Designing a minibinder against 5-formyltetrahydrofolate cyclo-ligase

The target is 5-formyltetrahydrofolate cyclo-ligase from Mycosphaerellales.

Target sequence: MATDAKKTLRSDIKQKLAALSEQDVLAQSRKAQNVILALPEYRKAKRVGIYLSMPKNEAQTSGLVPDSLWTGKEVFVPYIYSVGTEKPKTKVMDMLRLDGLEDYGQLESDSWGIPTLPKEGLDERQNAMGFKGRSVTDDGTNTESDSPSSGGLDLIVVPGVAFDSEMNRMGHGAGFYDKFLTRFTGNGKRKKPYLVGLCLAEQILPMGRLMMEEWDWKVDAVACGDGTLLTPNTQ

Starting binder: METAEEIYKKAVDYIEKLLKERKKLLESGKRKFYKEFLLVSLDSLKNEVSGAFEKYFSKEEIKKIREVKELKKKLKKVKKEVEKD

Predicted starting complex, target first:
């Protein structure tokens, strides 16, 4: 029941987004990214997590990622990989560092058009958790450091299919950000990052439409493609 | 308290830094992502400058400030050039 309702809502929103022209997506994305650039939390953040946007149906980050790099922030991007011997394999998301504008500019796109970190050199990349490389090896072995006070993220730019004025967020269905945040902050290992959703105007829904489970994370703010910032104080 | 000249100077310095980075990126052949970076950054600067002037001056005063007029002209020119990339 709840899962089917979420699937229907995701499909409906994706259809609305597909009707937008590339020009509309870019124009809204520039407005939404400028909302984040003006946030005090972003301006003072030194370590940020930012997704690498899909070319279609998503608020673009192609301005924000290079701005973060150019202004001297450490930028960590999602890297999703499969681990273990069981079928279906477990998927894990880490946040791995981009090493500057040159590194960002050289990323190749995957079959979906998403800029993707190359497999070569992954073991040398800083992980947002404070060590190098992935947190789980191919065979499913956890490699996390016992240095919980190292690493961390001051702010994460969070994607989603939908957001509302109560700071609820619905993701694409795999729970990567919710699982990452629970693991990242669990047992007080790391301070909770400031969470800012980035979205197109069509992704803001009326209150009461989003179903939140116990494990779903709210965001702290939403930067919207209409140029507005939603916070708990904007009700 | 900042003066209009100080706000103008900081904005021009920022634009010059962006144009230096644009030159580096053009020479490296990384044209695709840098256009959106520069457009977003120029819009951000425009917003920040507007806020800085409004902090110290009324809207009627801002209309008369020479540095505001000059900065608007410079931003429009630079943005047009970046849009051609």
């Amino acid at each position: 029941m709840a899962t089917d309702a979420k699937k229907t809502l995701r499909s409906d929103i994706k259809q609305k987004l597909a009707a937008l022209s590339e020009q509309d997506v870019l124009a809204q994305s520039r407005k939404a990214q400028n909302v984040i650039l003006a946030l005090p939390e972003y301006r003072k953040a030194k370590r940020v997590g930012i997704y690498l946007s899909m070319p279609k149906n998503e608020a673009q980050t192609s301005g924000l990622v290079p701005d973060s790099l150019w202004t001297g922030k450490e930028v960590f991007v999602p890297y999703i990989y499969s681990v273990g011997t069981e079928k279906p394999k477990t998927k894990v998301m880490d946040m791995l560092r981009l090493d500057g504008l040159e590194d960002y500019g050289q990323l190749e796109s995957d079959s979906w058009g998403i800029p993707t970190l190359p497999k070569e050199g992954l073991d040398e990349r800083q992980n947002a958790m404070g060590f190098k490389g992935r947190s789980v090896t191919d065979d499913g072995t956890n490699t996390e450091s016992d240095s919980p006070s190292s690493g961390g993220l001051d702010l994460i730019v969070v994607p989603g299919v939908a957001f509302d004025s109560e700071m609820n967020r619905m993701g694409h269905g795999a729970g990567f950000y919710d699982k990452f945040l629970t693991r990242f902050t669990g047992n007080g290992k790391r301070k909770k990052p400031y969470l800012v959703g980035l979205c197109l105007a069509e992704q803001i829904l009326p209150m009461g439409r989003l179903m939140m489970e116990e494990w779903d994370w709210k965001v702290d703010a939403v930067a919207c493609g209409d140029g507005t910032l939603l916070t708990p104080n904007t009700q | 308290m900042e003066t209009a000249e100080e706000i103008y100077k900081k904005a021009v310095d920022y634009i010059e830094k962006l144009l230096k980075e644009r030159k580096k990126l053009l020479e490296s052949g990384k044209r695709k992502f840098y256009k959106e970076f520069l457009l977003v950054s120029l819009d951000s600067l425009k917003n920040e400058v507007s806020g800085a002037f409004e902090k110290y001056f009324s809207k009627e005063e801002i209309k008369k400030i020479r540095e505001v007029k000059e900065l608007k002209k410079k931003l429009k020119k630079v943005k047009k050039e970046v849009e051609k990339d």

All structures and outcomes here are computed predictions, and none comes from a laboratory measurement.

1. The first design makes E36Q and V68A in the starting binder, and predicted affinity decreases sharply. Binder E36, on helix 2, forms a salt bridge with target R30 and rests against target S62, while binder V68 on helix 4 has no stable contact. The variant cannot be placed reliably on the target. Glutamine gives up the charge and alanine may loosen the binder's own packing, but the two effects are not separated.

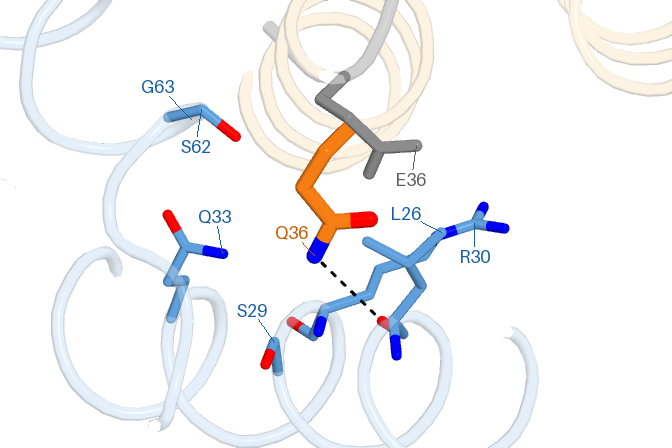
E36Q beside target R30 and S62, with the old side chain in gray, the new one in orange and target residues in blue. In every panel, a dashed line is a polar contact in that particular model; the discussion ignores those that don't recur across predictions.

2. With E21L and V40A, the design is inferior by the score. Binder E21, on helix 1, hydrogen-bonds to target W70 and lies against W70 and L101; leucine keeps only the W70 packing. Binder V40, on helix 2, meets target R30, Q33 and G63 and has a backbone hydrogen bond with N34, whereas alanine reaches only G63. The binder shifts, and its S44 also loses a hydrogen bond to target N34. Either replacement could be responsible.

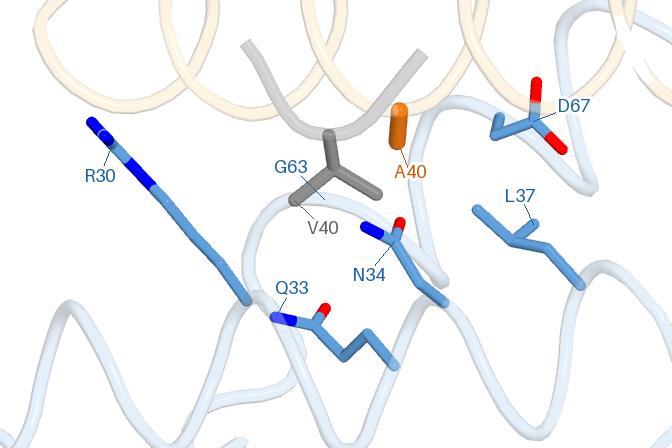
V40A with target R30, Q33, N34 and G63.

3. F33T together with D43E is expected to hurt badly. On helix 2, binder F33 sits among target P66, L101, Y104 and G105, while binder D43 only grazes target N34. No dependable binding mode emerges afterward. Threonine is probably too small and polar to cover that largely nonpolar patch, although D43E may contribute.

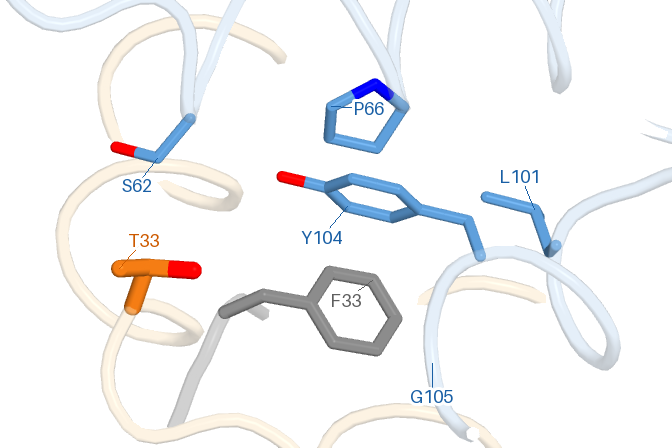
F33T with target P66, L101, Y104 and G105.

4. E36D, F37A and S44T alter helix 2, and the modelled interface deteriorates severely. Alanine removes the ring that binder F37 lays against target P66, D67 and W70. Aspartate shortens the acid that reaches target R30, and threonine adds a branch beside target N34 and L37. The binder's placement becomes uncertain. Losing the ring is a plausible cause, but it is not isolated.

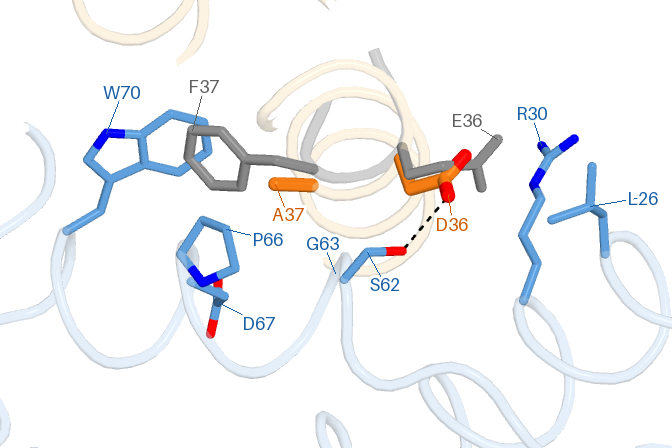
F37A and E36D with target R30, P66, D67 and W70.

5. Combining F33Y, L38A and G51E gives a design far inferior by the score. Tyrosine adds a hydroxyl to the ring lying against target P66, L101, Y104 and G105. Binder L38 and G51, also on helix 2, have no lasting target contacts. The variant has no trustworthy pose, and the original contacts do not reveal why.

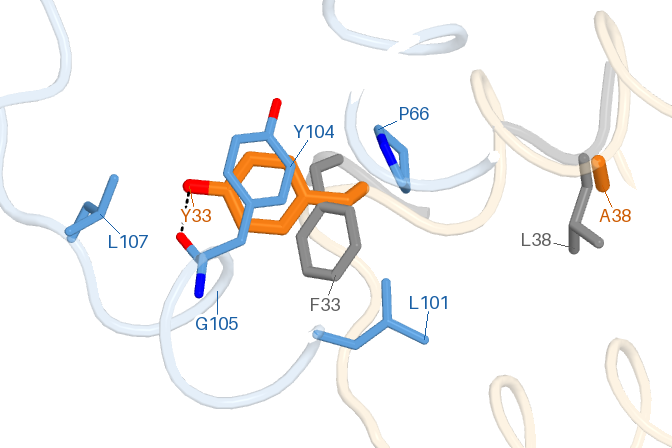
F33Y and L38A with target P66, L101, Y104 and G105.

6. F33Y, E48R and I62V leave predicted affinity about unchanged, so the starting binder remains the parent sequence. Binder Y33 keeps the phenylalanine's contacts and hydrogen-bonds to the backbone of target L101, so tyrosine can fit here. Binder R48 still touches target R43 but cannot form the salt bridge that E48 makes, and binder position 62 on helix 3 stays out of contact. Elsewhere, binder S41 gains a hydrogen bond to target D67 as binder E21 loses its bond to target W70. Gains and losses may cancel.

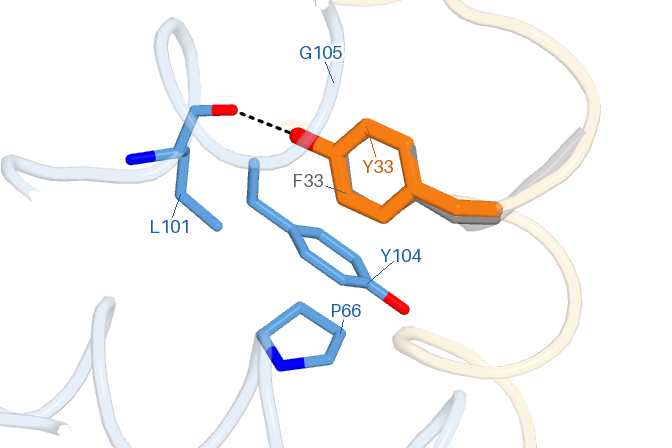
F33Y with target P66, L101, Y104 and G105.

7. E21V and F37Y come next, and predicted affinity decreases greatly. Binder V21 touches target W70 but has neither the hydrogen bond nor the contact with target L101. Binder Y37 retains target P66 and D67 yet loses W70. The binder's Y14 and L18 also leave that tryptophan, and its F33 leaves target P66. The cluster around target W70 seems to come apart, perhaps because the added hydroxyl fits poorly, perhaps because valine is too short.

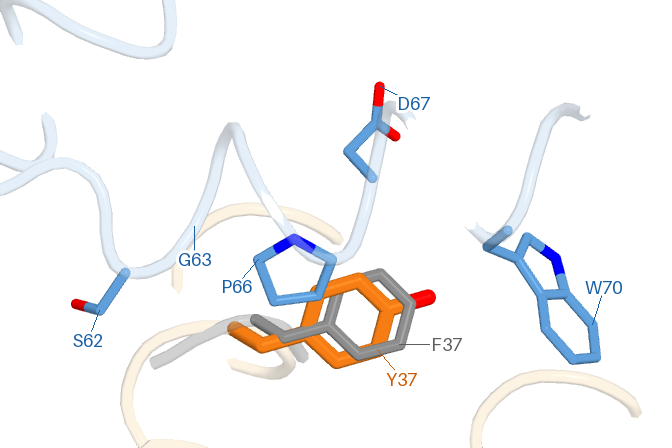
F37Y with target P66, D67 and W70.

8. With F33Y, Y34A and G51E, the modelled interface improves, and this design becomes the parent sequence. Binder Y33 now lies against target S62 and Y104, binder E51 brushes target R43, and binder position 34 has no steady contact before or after. On helix 1, binder K24 and L25 reach target L101, with L25 also meeting target P66, although binder E21 loses its hydrogen bond to target W70. Removing the bulky binder Y34 may let the helices settle differently. Design 5 also has F33Y and G51E, so their effect appears to depend on the accompanying replacement.

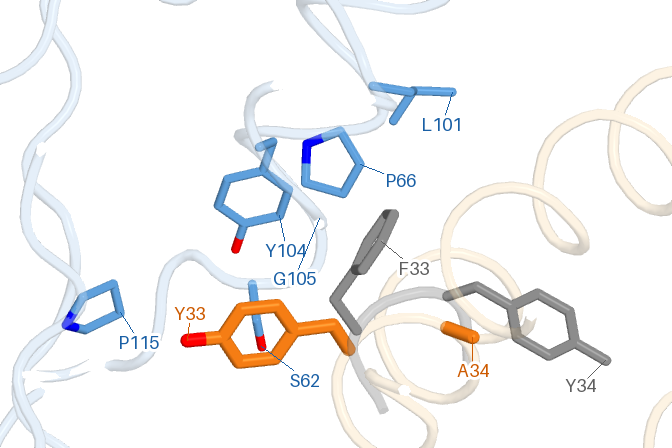
F33Y and Y34A with target S62, P66, L101 and Y104.

9. K10E, I62V and K76E, made in the new parent sequence, are expected to hurt considerably. These positions, on binder helices 1, 3 and 4, have no steady target contact in either form. Binder V40 gains target L37 and binder L25 loses target L101, which hardly explains so large a drop. Turning two lysines into glutamates makes the binder more negative, which might affect its fold or long-range electrostatics.

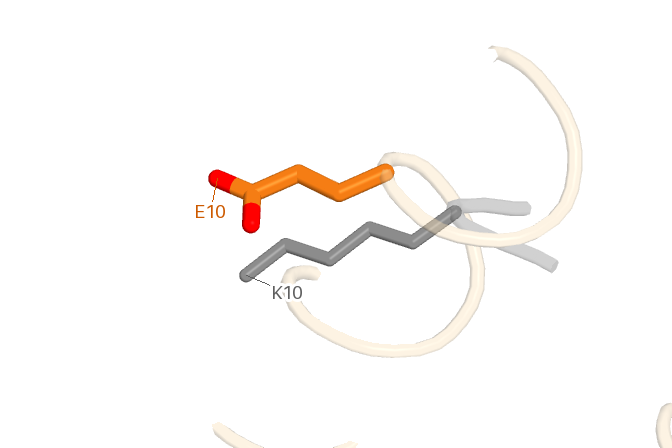
K10E, with no target residue near enough to draw.

10. The pair K30L and K32S is far inferior by the score. From a loop, binder K30 hydrogen-bonds to the backbone of target G105 and L107; leucine can only rest against G105. On helix 2, serine drops the salt bridge between binder K32 and target E22. The contacts of binder K24 and L25 around target L101 disappear too. One or both lysines probably help to secure this edge of the interface.

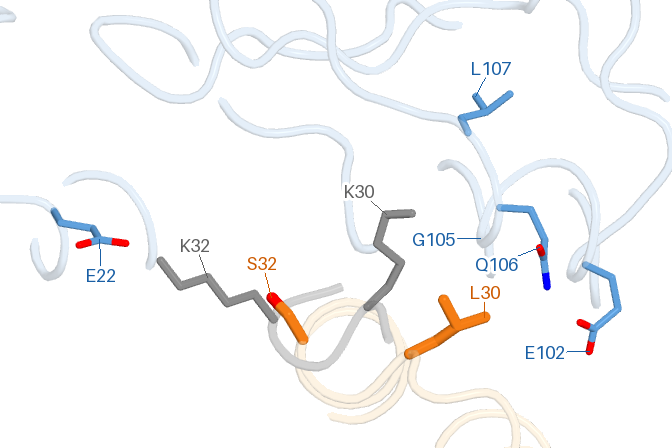
K30L and K32S with target E22, G105 and L107.

11. On introducing S28L and L38A, predicted affinity increases, and both replacements are carried forward. Binder S28, on helix 1, touches only target G105, whereas leucine spreads across E102, G105 and Q106. Binder position 38 stays out of contact. The gain comes although binder E21 leaves target L101, binder L25 leaves target P66 and binder K30 loses its hydrogen bond to target G105. Leucine's broader nonpolar surface is the likeliest reason, though L38A could act indirectly.

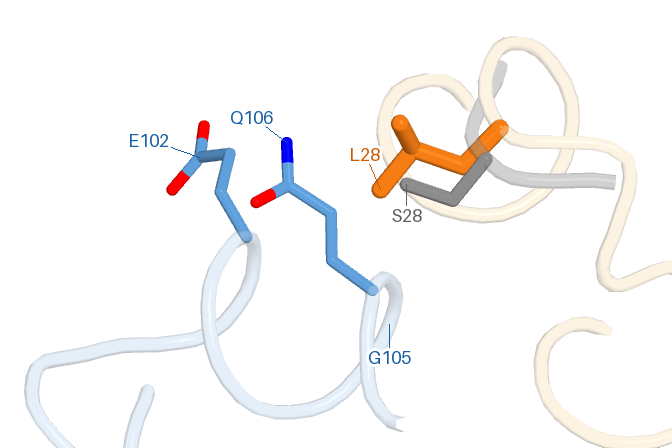
S28L with target E102, G105 and Q106.

12. L18K, K35R and E51K go into this parent sequence, and the modelled interface deteriorates drastically. Binder L18 on helix 1 presses on target W70, binder K35 only skims target R30, and binder E51 now forms a salt bridge with target R43. No reliable pose remains. Putting a charge against the tryptophan and facing an arginine with lysine are both plausible causes.

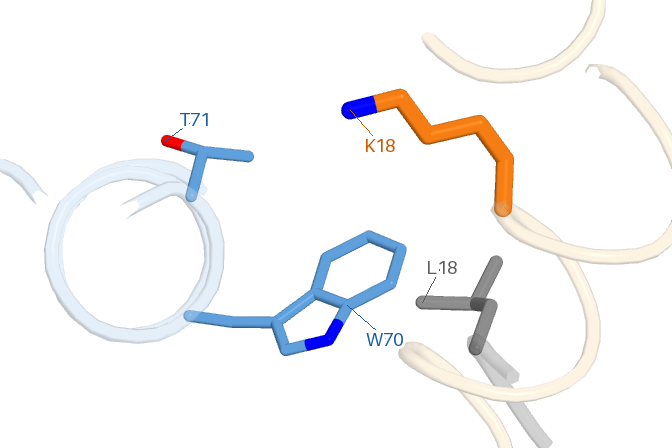
L18K with target W70 and T71, the variant overlaid on the earlier design's pose.

13. E36Q with K76E is roughly level by the score, and neither is kept. Binder Q36 gives up the salt bridge to target R30, keeps target S62 and hydrogen-bonds to the backbone of target L26. Binder D43 pairs with target R30 instead, which may compensate, although binder K79 brings a like charge near that arginine. Binder E21 regains target L101, and binder position 76 makes no steady contact. The drop in design 1 may therefore reflect V68A or the different parent sequence.

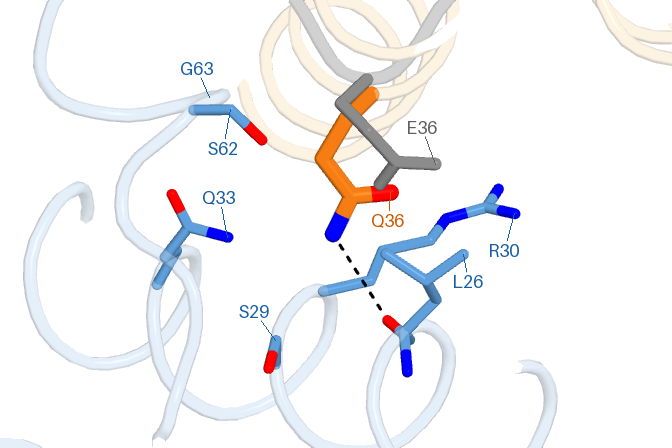
E36Q with target L26, R30 and S62.

14. With Y14H, F37E and D43S, predicted affinity decreases steeply. Binder Y14 and F37 both lean on target W70, with F37 also covering target P66 and D67, while binder D43 is at the fringe by target N34. The variant's position cannot be resolved with confidence. Glutamate removes an aromatic surface and would put an acid beside target D67, a likely penalty, though the other replacements may add to it.

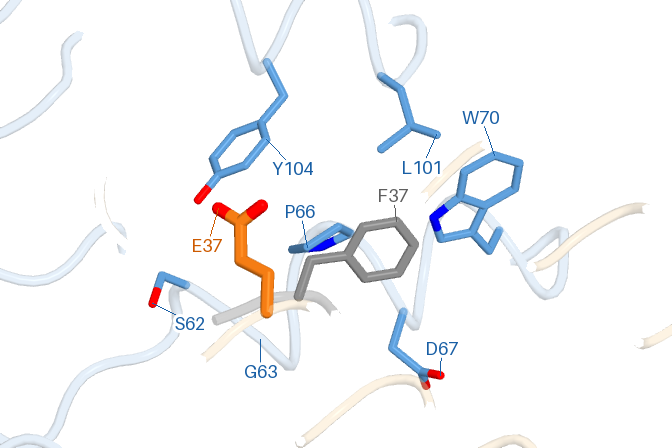
F37E with target P66, D67 and W70.

15. E36Y, F37H and S44L together are expected to hurt greatly. Tyrosine removes the charge facing target R30, histidine offers a smaller, more polar ring to target P66 and W70, and leucine adds bulk by target N34 and L37. No convincing pose is found. Every design so far that changes binder F37 fares much worse, which suggests a preference for phenylalanine, although it is never replaced alone.

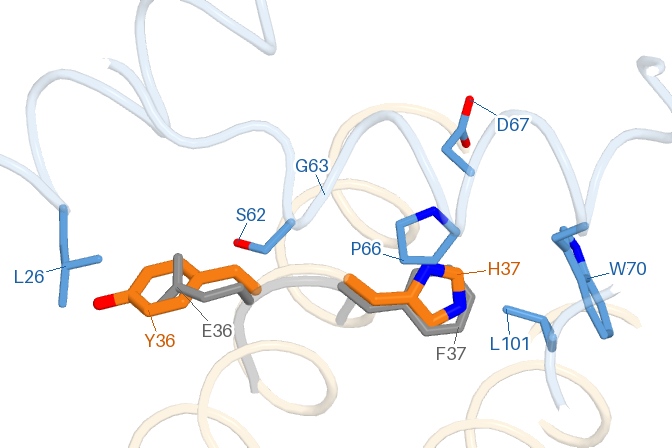
E36Y and F37H with target L26, S62, P66, D67 and W70.

16. K10E and R31K yield a design far inferior by the score. Neither binder position has a stable target contact before or after, so the contacts offer no explanation. K10E is shared with design 9, which makes it the stronger suspect, perhaps through an effect on helix 1 or on overall charge.

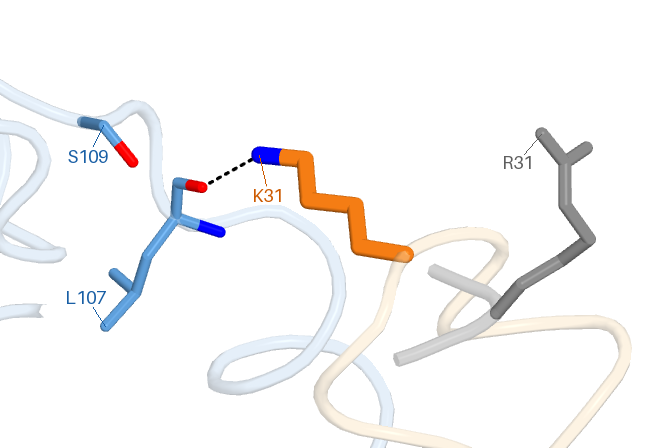
R31K with target L107 and S109.

17. After E36Q and S50M, predicted affinity stays about the same, and the parent sequence is retained. Binder position 50 on helix 2 does not engage the target as serine or methionine. The rearrangement of design 13 recurs: binder Q36 bonds to the backbone of target L26, and binder D43 pairs with target R30. This supports the idea that another acid can take over that salt bridge.

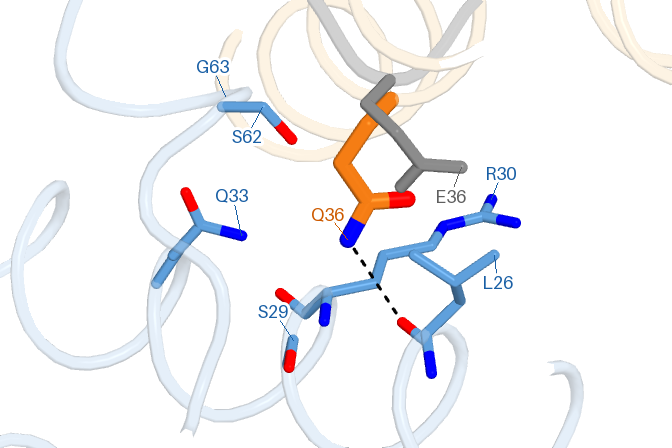
E36Q among target L26, R30, Q33 and S62.

18. K74L and D85N are expected to make little difference, and they are not adopted. Binder position 74 is on helix 4 and position 85 ends the chain. Neither holds a target contact in either form, which fits the neutral result.

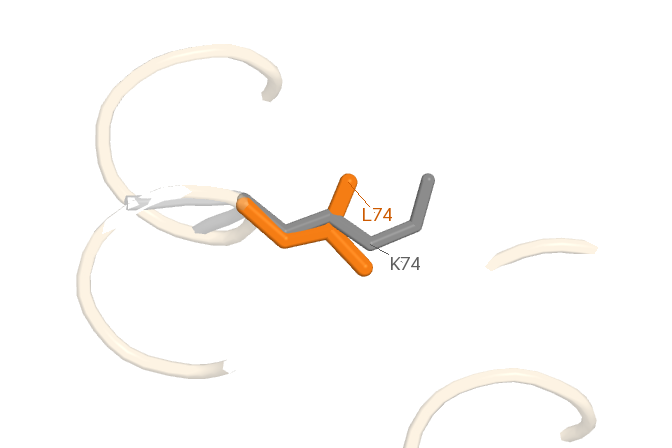
K74L, with no target residue close enough to show.

The best design overall is design 11, which carries S28L, F33Y, Y34A, L38A and G51E. It is far superior to the start by the score, and its interface is predicted with confidence.

Final binder: METAEEIYKKAVDYIEKLLKERKKLLELGKRKYAKEFALVSLDSLKNEVSEAFEKYFSKEEIKKIREVKELKKKLKKVKKEVEKD

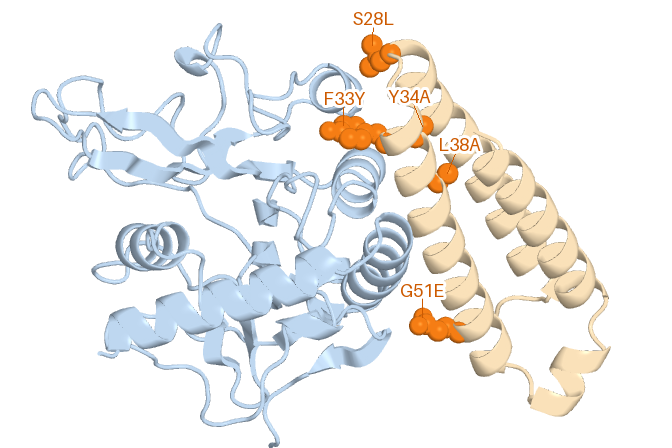
The whole final complex, with the target in pale blue, the binder in pale orange and side chains that differ from the start as orange spheres.

The predictions favor a binder that surrounds target W70 with aromatic and nonpolar side chains from helices 1 and 2. Binder Y14, L18 and F37 do this, with E21 alongside. Next to them, the predictions favor an aromatic ring at binder position 33 against target Y104, and leucines at binder positions 25 and 28 along the target stretch from L101 to Q106. Further along helix 2, binder L39 and V40 cover target R30, while the small, polar S41 and S44 hydrogen-bond to target D67 and N34. Alanines at binder positions 34 and 38 accompany the gains without steady contacts of their own.

Around this core, the predictions favor complementary charges: binder K24 with target E102, binder K32 with target E22, binder E51 with target R43, and an acid at binder position 36 or 43 for target R30. They disfavor designs that shrink the rings at binder positions 33 or 37, add polarity at 18 or 37, trim V40, make E21 nonpolar, remove both K30 and K32, or reverse the charge at 10 or 51. Because every design combines replacements, each of these single-position preferences is an inference.